The starting design is an 83-residue helical minibinder that lays its third and fourth helices across a loop-rich surface of human Neuralized-like protein 4 (NEURL4).

Target sequence: TLEFLENHGKNILLSNGNRTATRVASYNQGIVVINQPLVPQLLVQVRIDFLNRQWTSSLVLGVITCAPERLNFPASACALKRAAWLLRGRGVFHNGLKICEKFGPNLDTCPEGTILGLRLDSSGGLHLHVNGVDQGVAVPDVPQPCHALVDLYGQCEQVTIVNP

Starting binder: SKEDLAKKLIELYKKALELVEKGASEEEIRKLLEEVVKIAEELGDMYLIDFAKLALEEFERGDLDDLRYYIKLALMYAEELLE

Computed backbone of the complex, before any changes:
């Protein structure tokens, strides 16, 4: 069963059998990680449940390839300096370096109810899904094993894991 | 203005890199990084605030490689504000 790991950002409260993550303070310290590594047959999906438009940036999605159970998370996913491929706004980032200026929709404008998905294809390509629609390959060759990550940053205060 | 603050941050970060490269005193570098945090907070950009605090933390830990990393990351974000 897909759940968020107990090791998460310090402003996160897990609920709903660890399938819902809520950022209960501030704008950061909201990193959560899915408990199973991505495999080609697995689509990990989260629904944006609650946004607070007080903030100007929103959630970050991505993957990490380091073991997540004991990782010390920084205040935001974009500060990860190793082993991360991230989608922020319209950009794709690898360890702080922007590797694509524009991919998929602008995550900062996704409304409540949006369902965002991550999966690997058979070649190790990382795909983004938005409301069930495959946006294509964001990262062509992600090392395995990797885990899906969500940073409940800024606007994004709650997400829930949902089945495809 | 937001632009003036972003330009000031860029200036301060570039000076911080120079001071680190030259082996300037820890107190001089710390004071500069503390000013960076204040300017980032005044600017109100959440990522710039996060990176400023991380840079100061890494400096206090003595990790100059990570300090340089967060300074360069912050420069990229600050320059995006001027576009």
């Amino acid at each position: 069963t897909l759940e968020f790991l107990e090791n998460h950002g310090k402003n996160i409260l897990l609920s709903n059998g660890n399938r819902t993550a809520t950022r209960v303070a501030s704008y950061n310290q909201g990193i959560v990680v899915i408990n199973q590594p991505l495999v080609p047959q697995l689509l990990v999906q989260v629904r944006i449940d609650f946004l607070n438009r007080q903030w100007t940036s929103s959630l970050v999605l991505g993957v990490i390839t380091c073991a997540p159970e004991r990782l010390n998370f920084p205040a935001s996913a974009c500060a990860l300096k190793r082993a991360a491929w991230l989608l922020r706004g319209r950009g794709v980032f690898h360890n702080g370096l922007k590797i694509c200026e524009k991919f998929g929709p602008n995550l900062d404008t996704c409304p409540e109810g949006t369902i965002l998905g991550l999966r690997l294809d058979s070649s190790g390509g990382l795909h983004l899904h938005v409301n069930g629609v495959d946006q294509g390959v964001a990262v062509p060759d992600v090392p395995q094993p990797c885990h899906a990550l969500v940073d409940l940053y800024g606007q994004c205060e709650q997400v829930t894991i949902v089945n495809p | 203005s937001k632009e003036d603050l972003a330009k000031k941050l860029i200036e301060l970060y570039k000076k911080a890199l120079e001071l680190v490269e030259k082996g300037a005193s820890e107190e001089e570098i710390r004071k500069l990084l503390e000013e960076v945090v204040k300017i980032a907070e005044e600017l109100g950009d959440m990522y710039l605030i996060d990176f400023a605090k991380l840079a100061l933390e890494e400096f206090e830990r003595g990790d100059l490689d990570d300090l340089r990393y967060y300074i360069k990351l912050a420069l990229m974000y600050a320059e995006e504000l001027l576009e």

On helix 3, M46, Y47 and D50 gather around the target's Y153. On helix 4, D66 and E80 form salt bridges, while Y69 and Y70 hydrogen-bond to the target's backbone. All structures and binding changes here are computed, not observed in an experiment. Every swap is in the binder, and each variant is compared with the baseline, the best design so far.

What does M46Y+L54Y+D66Q+Y69D do?

Prediction: The variant comes out far behind. It has no reliable modelled placement, so only the old contacts offer clues. M46 nestles among target residues including Y27, W55 and Y153, where tyrosine may not fit. D66Q removes the charge that pairs with target K81, and Y69D shortens a side chain that reaches the target's backbone. Any of these could contribute.

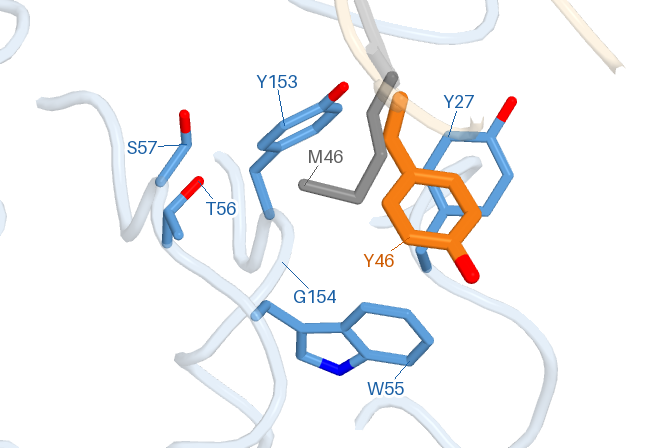
M46Y, with the old side chain gray, the new one orange, and target residues including Y27, W55 and Y153 blue. Each close-up shows one of several predicted models, with close polar atoms joined by dashes; the text follows the consensus of the predictions, so the two can differ.

How does I49V+L73S+Y77E fare?

Prediction: It is expected to be a weaker binder. L73 rests against target G96, which the small, polar serine only grazes. Y77 both packs and hydrogen-bonds with target R88, whereas glutamate offers a salt bridge. Position 49 stays marginal. Lost packing may outweigh the new charge pair, though hydrogen bonds also shift along helix 3.

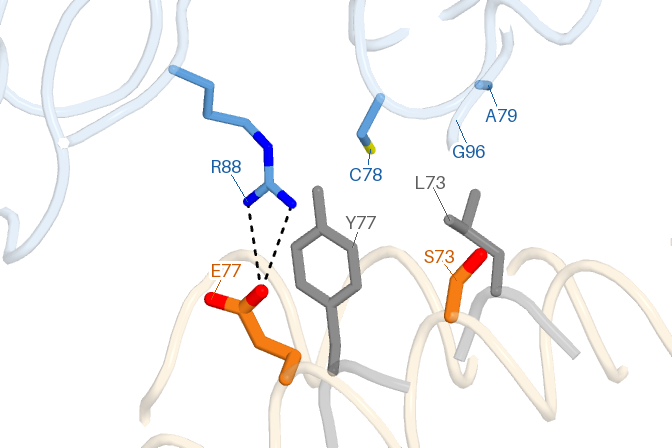
Y77E and L73S beside target C78, A79, R88 and G96.

What about M46L+F51Y+L54I+M76Q?

Prediction: The calculation favors it, and it becomes the baseline. L46 keeps methionine's aromatic neighbors, target Y27, W55 and Y153, and adds a backbone hydrogen bond to target T56. Y51 still leans on target C78, while its new hydroxyl bonds to target R88, which loses its bond to binder Y77. Positions 54 and 76 make only glancing contact, so 46 and 51 are the likelier contributors, although neither swap is tested alone.

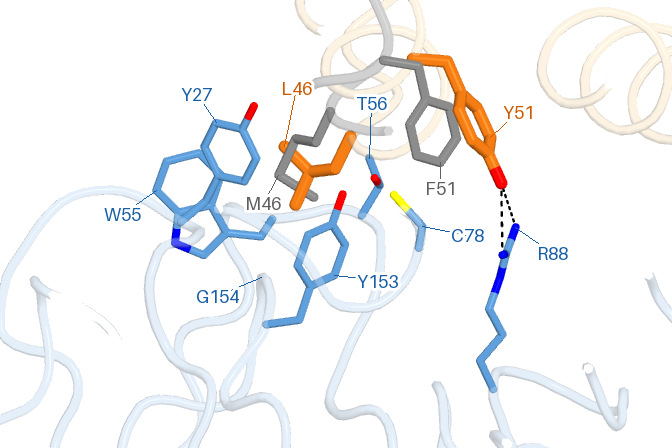
M46L and F51Y with target residues including W55, T56, C78, R88 and Y153.

Where does Y51E+Y70F land?

Prediction: Far behind the baseline, and the model cannot place it with confidence. Y51E removes the ring lying against target C78, and Y70F removes the hydroxyl that bonds to the backbone of target A79. Glutamate could in principle pair with target R88, but charge may be a poor substitute for a ring here.

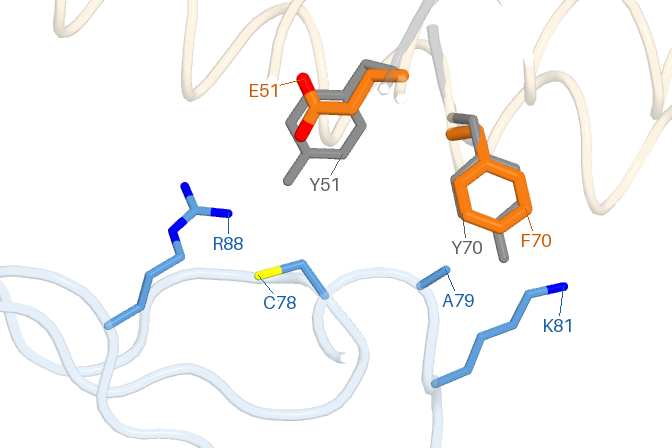
Y70F and Y51E near target C78, A79, K81 and R88.

What happens with I54L+E80D+E83D?

Prediction: It comes out about level, so the baseline stays. L54 settles onto target A79, while binder Y70 loses both its packing and its hydrogen bond there, perhaps an even trade. D80 keeps glutamate's salt bridge to target K98 and remains near the like-charged target E101. Position 83 has no lasting contact either way.

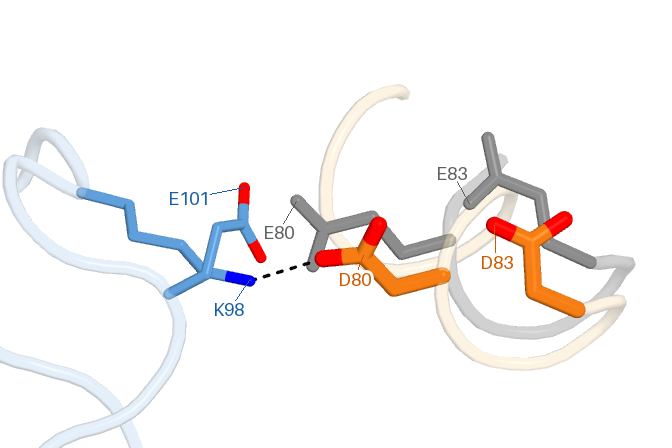
E80D and E83D with target K98 and E101.

How does Y47W+Y69D compare?

Prediction: The calculation strongly disfavors it. The contacts alone do not explain so large a drop: W47 retains most of tyrosine's neighbors and adds target V60, and D69 forms a salt bridge with target K81. However, position 69 loses its hydrogen bond to the backbone of target N95, and binder Y51 loses its bond to target R88. The larger ring may disturb its surroundings, or aspartate may be too short.

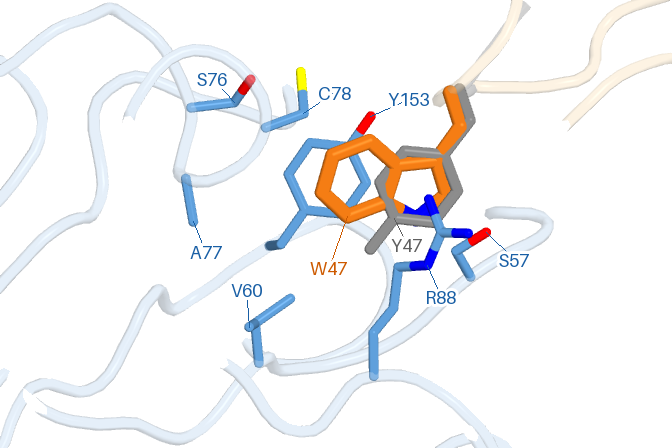
W47 in place of Y47, among target residues including V60, C78, R88 and Y153.

What does I54L+K72Q+Q76M do?

Prediction: This variant comes out ahead and is carried forward. Positions 54 and 76 regain their starting residues. Leucine again sits against target A79, which isoleucine only brushes, and binder Y70 gives up its hydrogen bond but this time keeps its packing. Neither Q72 nor M76 holds a steady contact. A better fit around target A79 is plausible, but the earlier tie shows that I54L does not guarantee a gain.

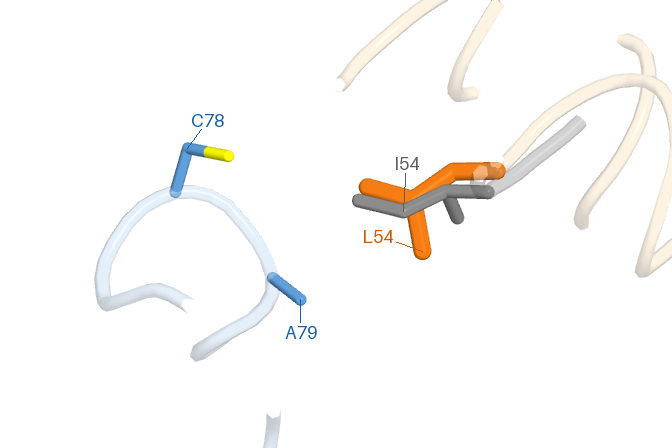
I54L beside target C78 and A79.

What comes of E41K+E42Q+Q72K+E79K?

Prediction: Expected binding is essentially unchanged, and the swaps are dropped. None of these positions engages the target before or after. Binder Y47 gains a hydrogen bond to target R88, but neither that nor the sizable shift toward positive charge yields a net benefit.

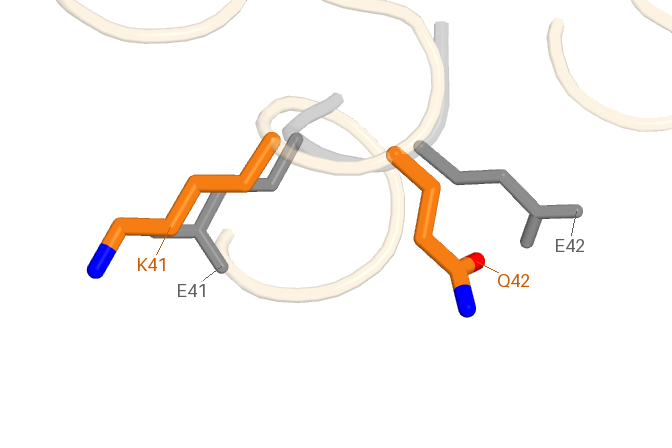
E41K and E42Q, with no target residue close enough to draw.

How about E42K+L43S?

Prediction: The calculation has no real preference, so the baseline holds. Both positions lie on helix 2, off the interface, which may be why a charge reversal and a smaller, polar side chain are tolerated. The bond from binder Y47 to target R88 appears here too.

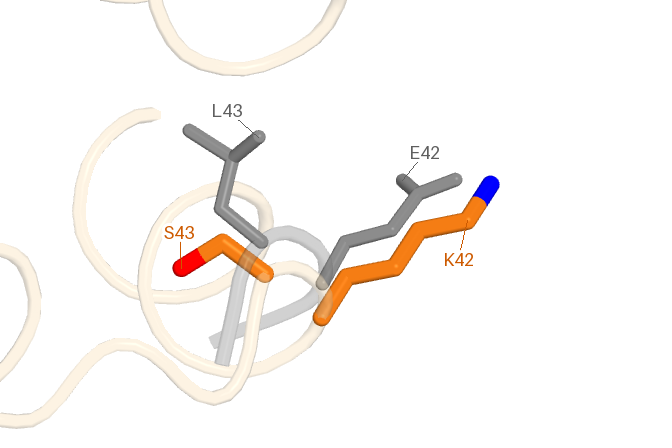
E42K and L43S, with no target residue within drawing range.

Where does Q72K+E83K land?

Prediction: Roughly even with the baseline, which stays. Neither lysine finds a stable partner on the target, just like the residues they replace. Elsewhere, binder D66 and Y69 add packing against target K81 and N95, respectively, to little apparent effect.

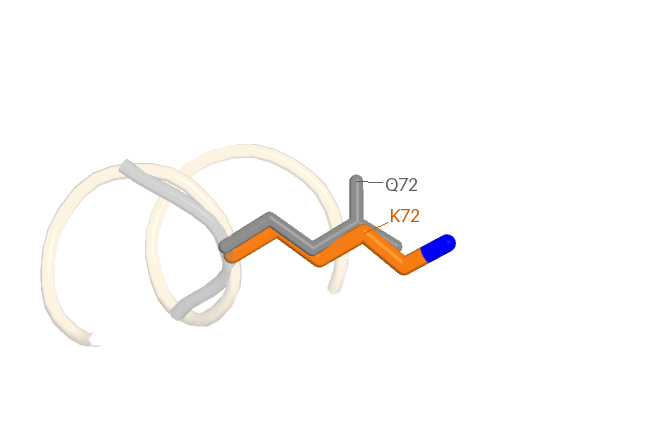
Q72K, with no target residue near enough to show.

What happens with E42K+L43T+M76L?

Prediction: It is expected to be a slightly stronger binder and becomes the baseline. K42 and T43 remain off the interface. L76 lightly touches target L97, where methionine has no persistent contact. Two leucines make a reasonable hydrophobic match, but the contact is too faint to explain the gain with certainty.

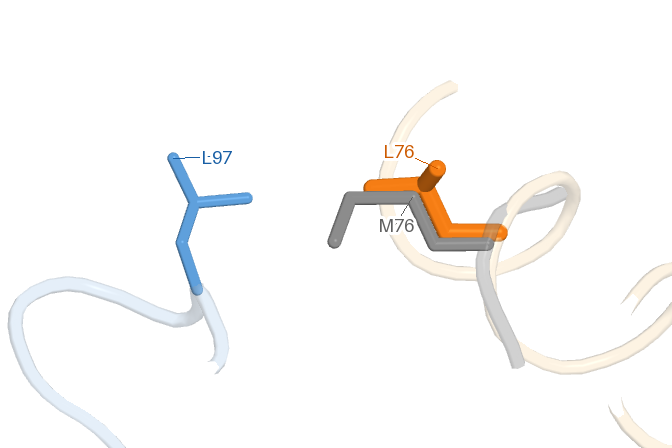
M76L next to target L97.

How does E41K+K53Q fare?

Prediction: It comes out about even and is not kept. Position 41 stays out of contact, and glutamine at 53 skims target Y27 as lysine does. Binder Y69 loses a hydrogen bond to the backbone of target G96, and binder L73 loses packing against target L97, without an evident cost.

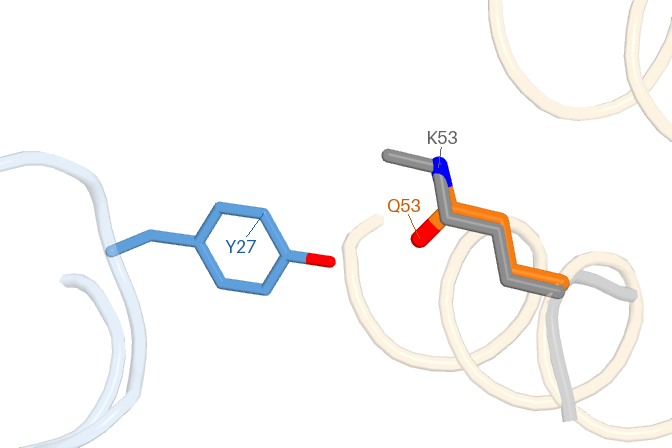
K53Q beside target Y27.

What does K53Q do alone?

Prediction: It is neither favored nor disfavored, leaving the baseline in place. Contact with target Y27 stays slight, while binder D50 adds packing against target C78. This isolated swap suggests that the positive charge at 53 contributes little.

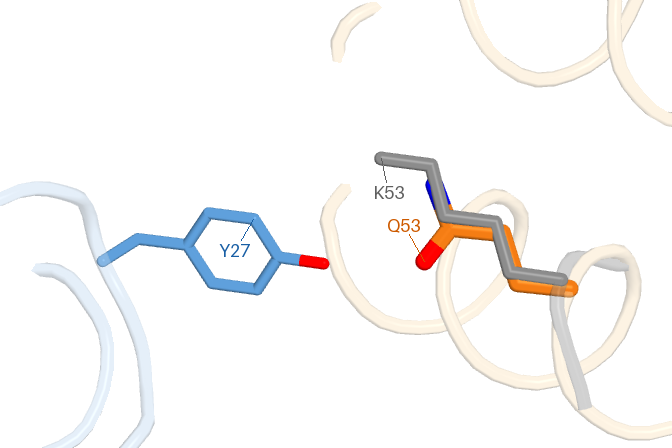
The K53Q swap and the target's Y27.

And how does K53Q+Q72K compare?

Prediction: Expected binding is about the same, and neither swap is adopted. Q53 grazes target Y27, and K72 now just reaches target L97. Binder D50 and Y70 pick up packing against target C78 and K81, respectively, but these adjustments seem to matter little.

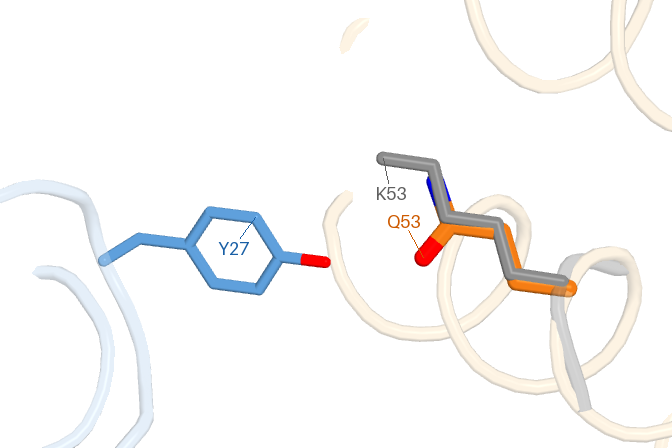
K53Q shown with target Y27.

The best design overall is the starting binder with E42K+L43T+M46L+F51Y+K72Q+M76L, and it comes out far ahead of the start in the prediction, with a confidently modelled interface.

Final binder: SKEDLAKKLIELYKKALELVEKGASEEEIRKLLEEVVKIAEKTGDLYLIDYAKLALEEFERGDLDDLRYYIQLALLYAEELLE

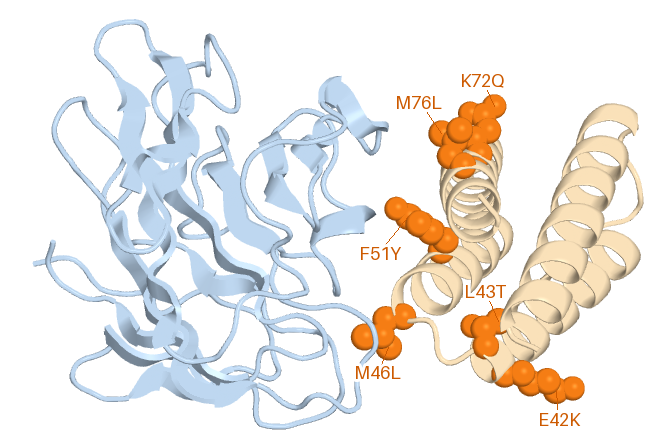
The final complex, with the target pale blue, the binder pale orange, and side chains that differ from the start as orange spheres.

On helix 3, the predictions favor leucine at 46 against the target's aromatic Y27, W55 and Y153, and tyrosines at 47 and 51 against target C78 and R88. Leucine at 54 covers target A79. Aspartate at 50, never varied, hydrogen-bonds to target Y27, S76 and Y153.

On helix 4, the favored design has tyrosine at 69 reaching the backbone of target N95 and G96, tyrosine at 70 on target A79, and leucine at 73 on target G96 and L97. Acidic residues at 66 and 80 pair with target K81 and K98.

The calculation disfavors variants that put larger rings at 46 or 47, or replace interface tyrosines with acids, even when a salt bridge results. Those swaps always come with others, so individual blame is uncertain. Charge changes at the rim or beyond make little predicted difference. This target appears to want well-fitted leucines and tyrosines first, with charge pairs in support.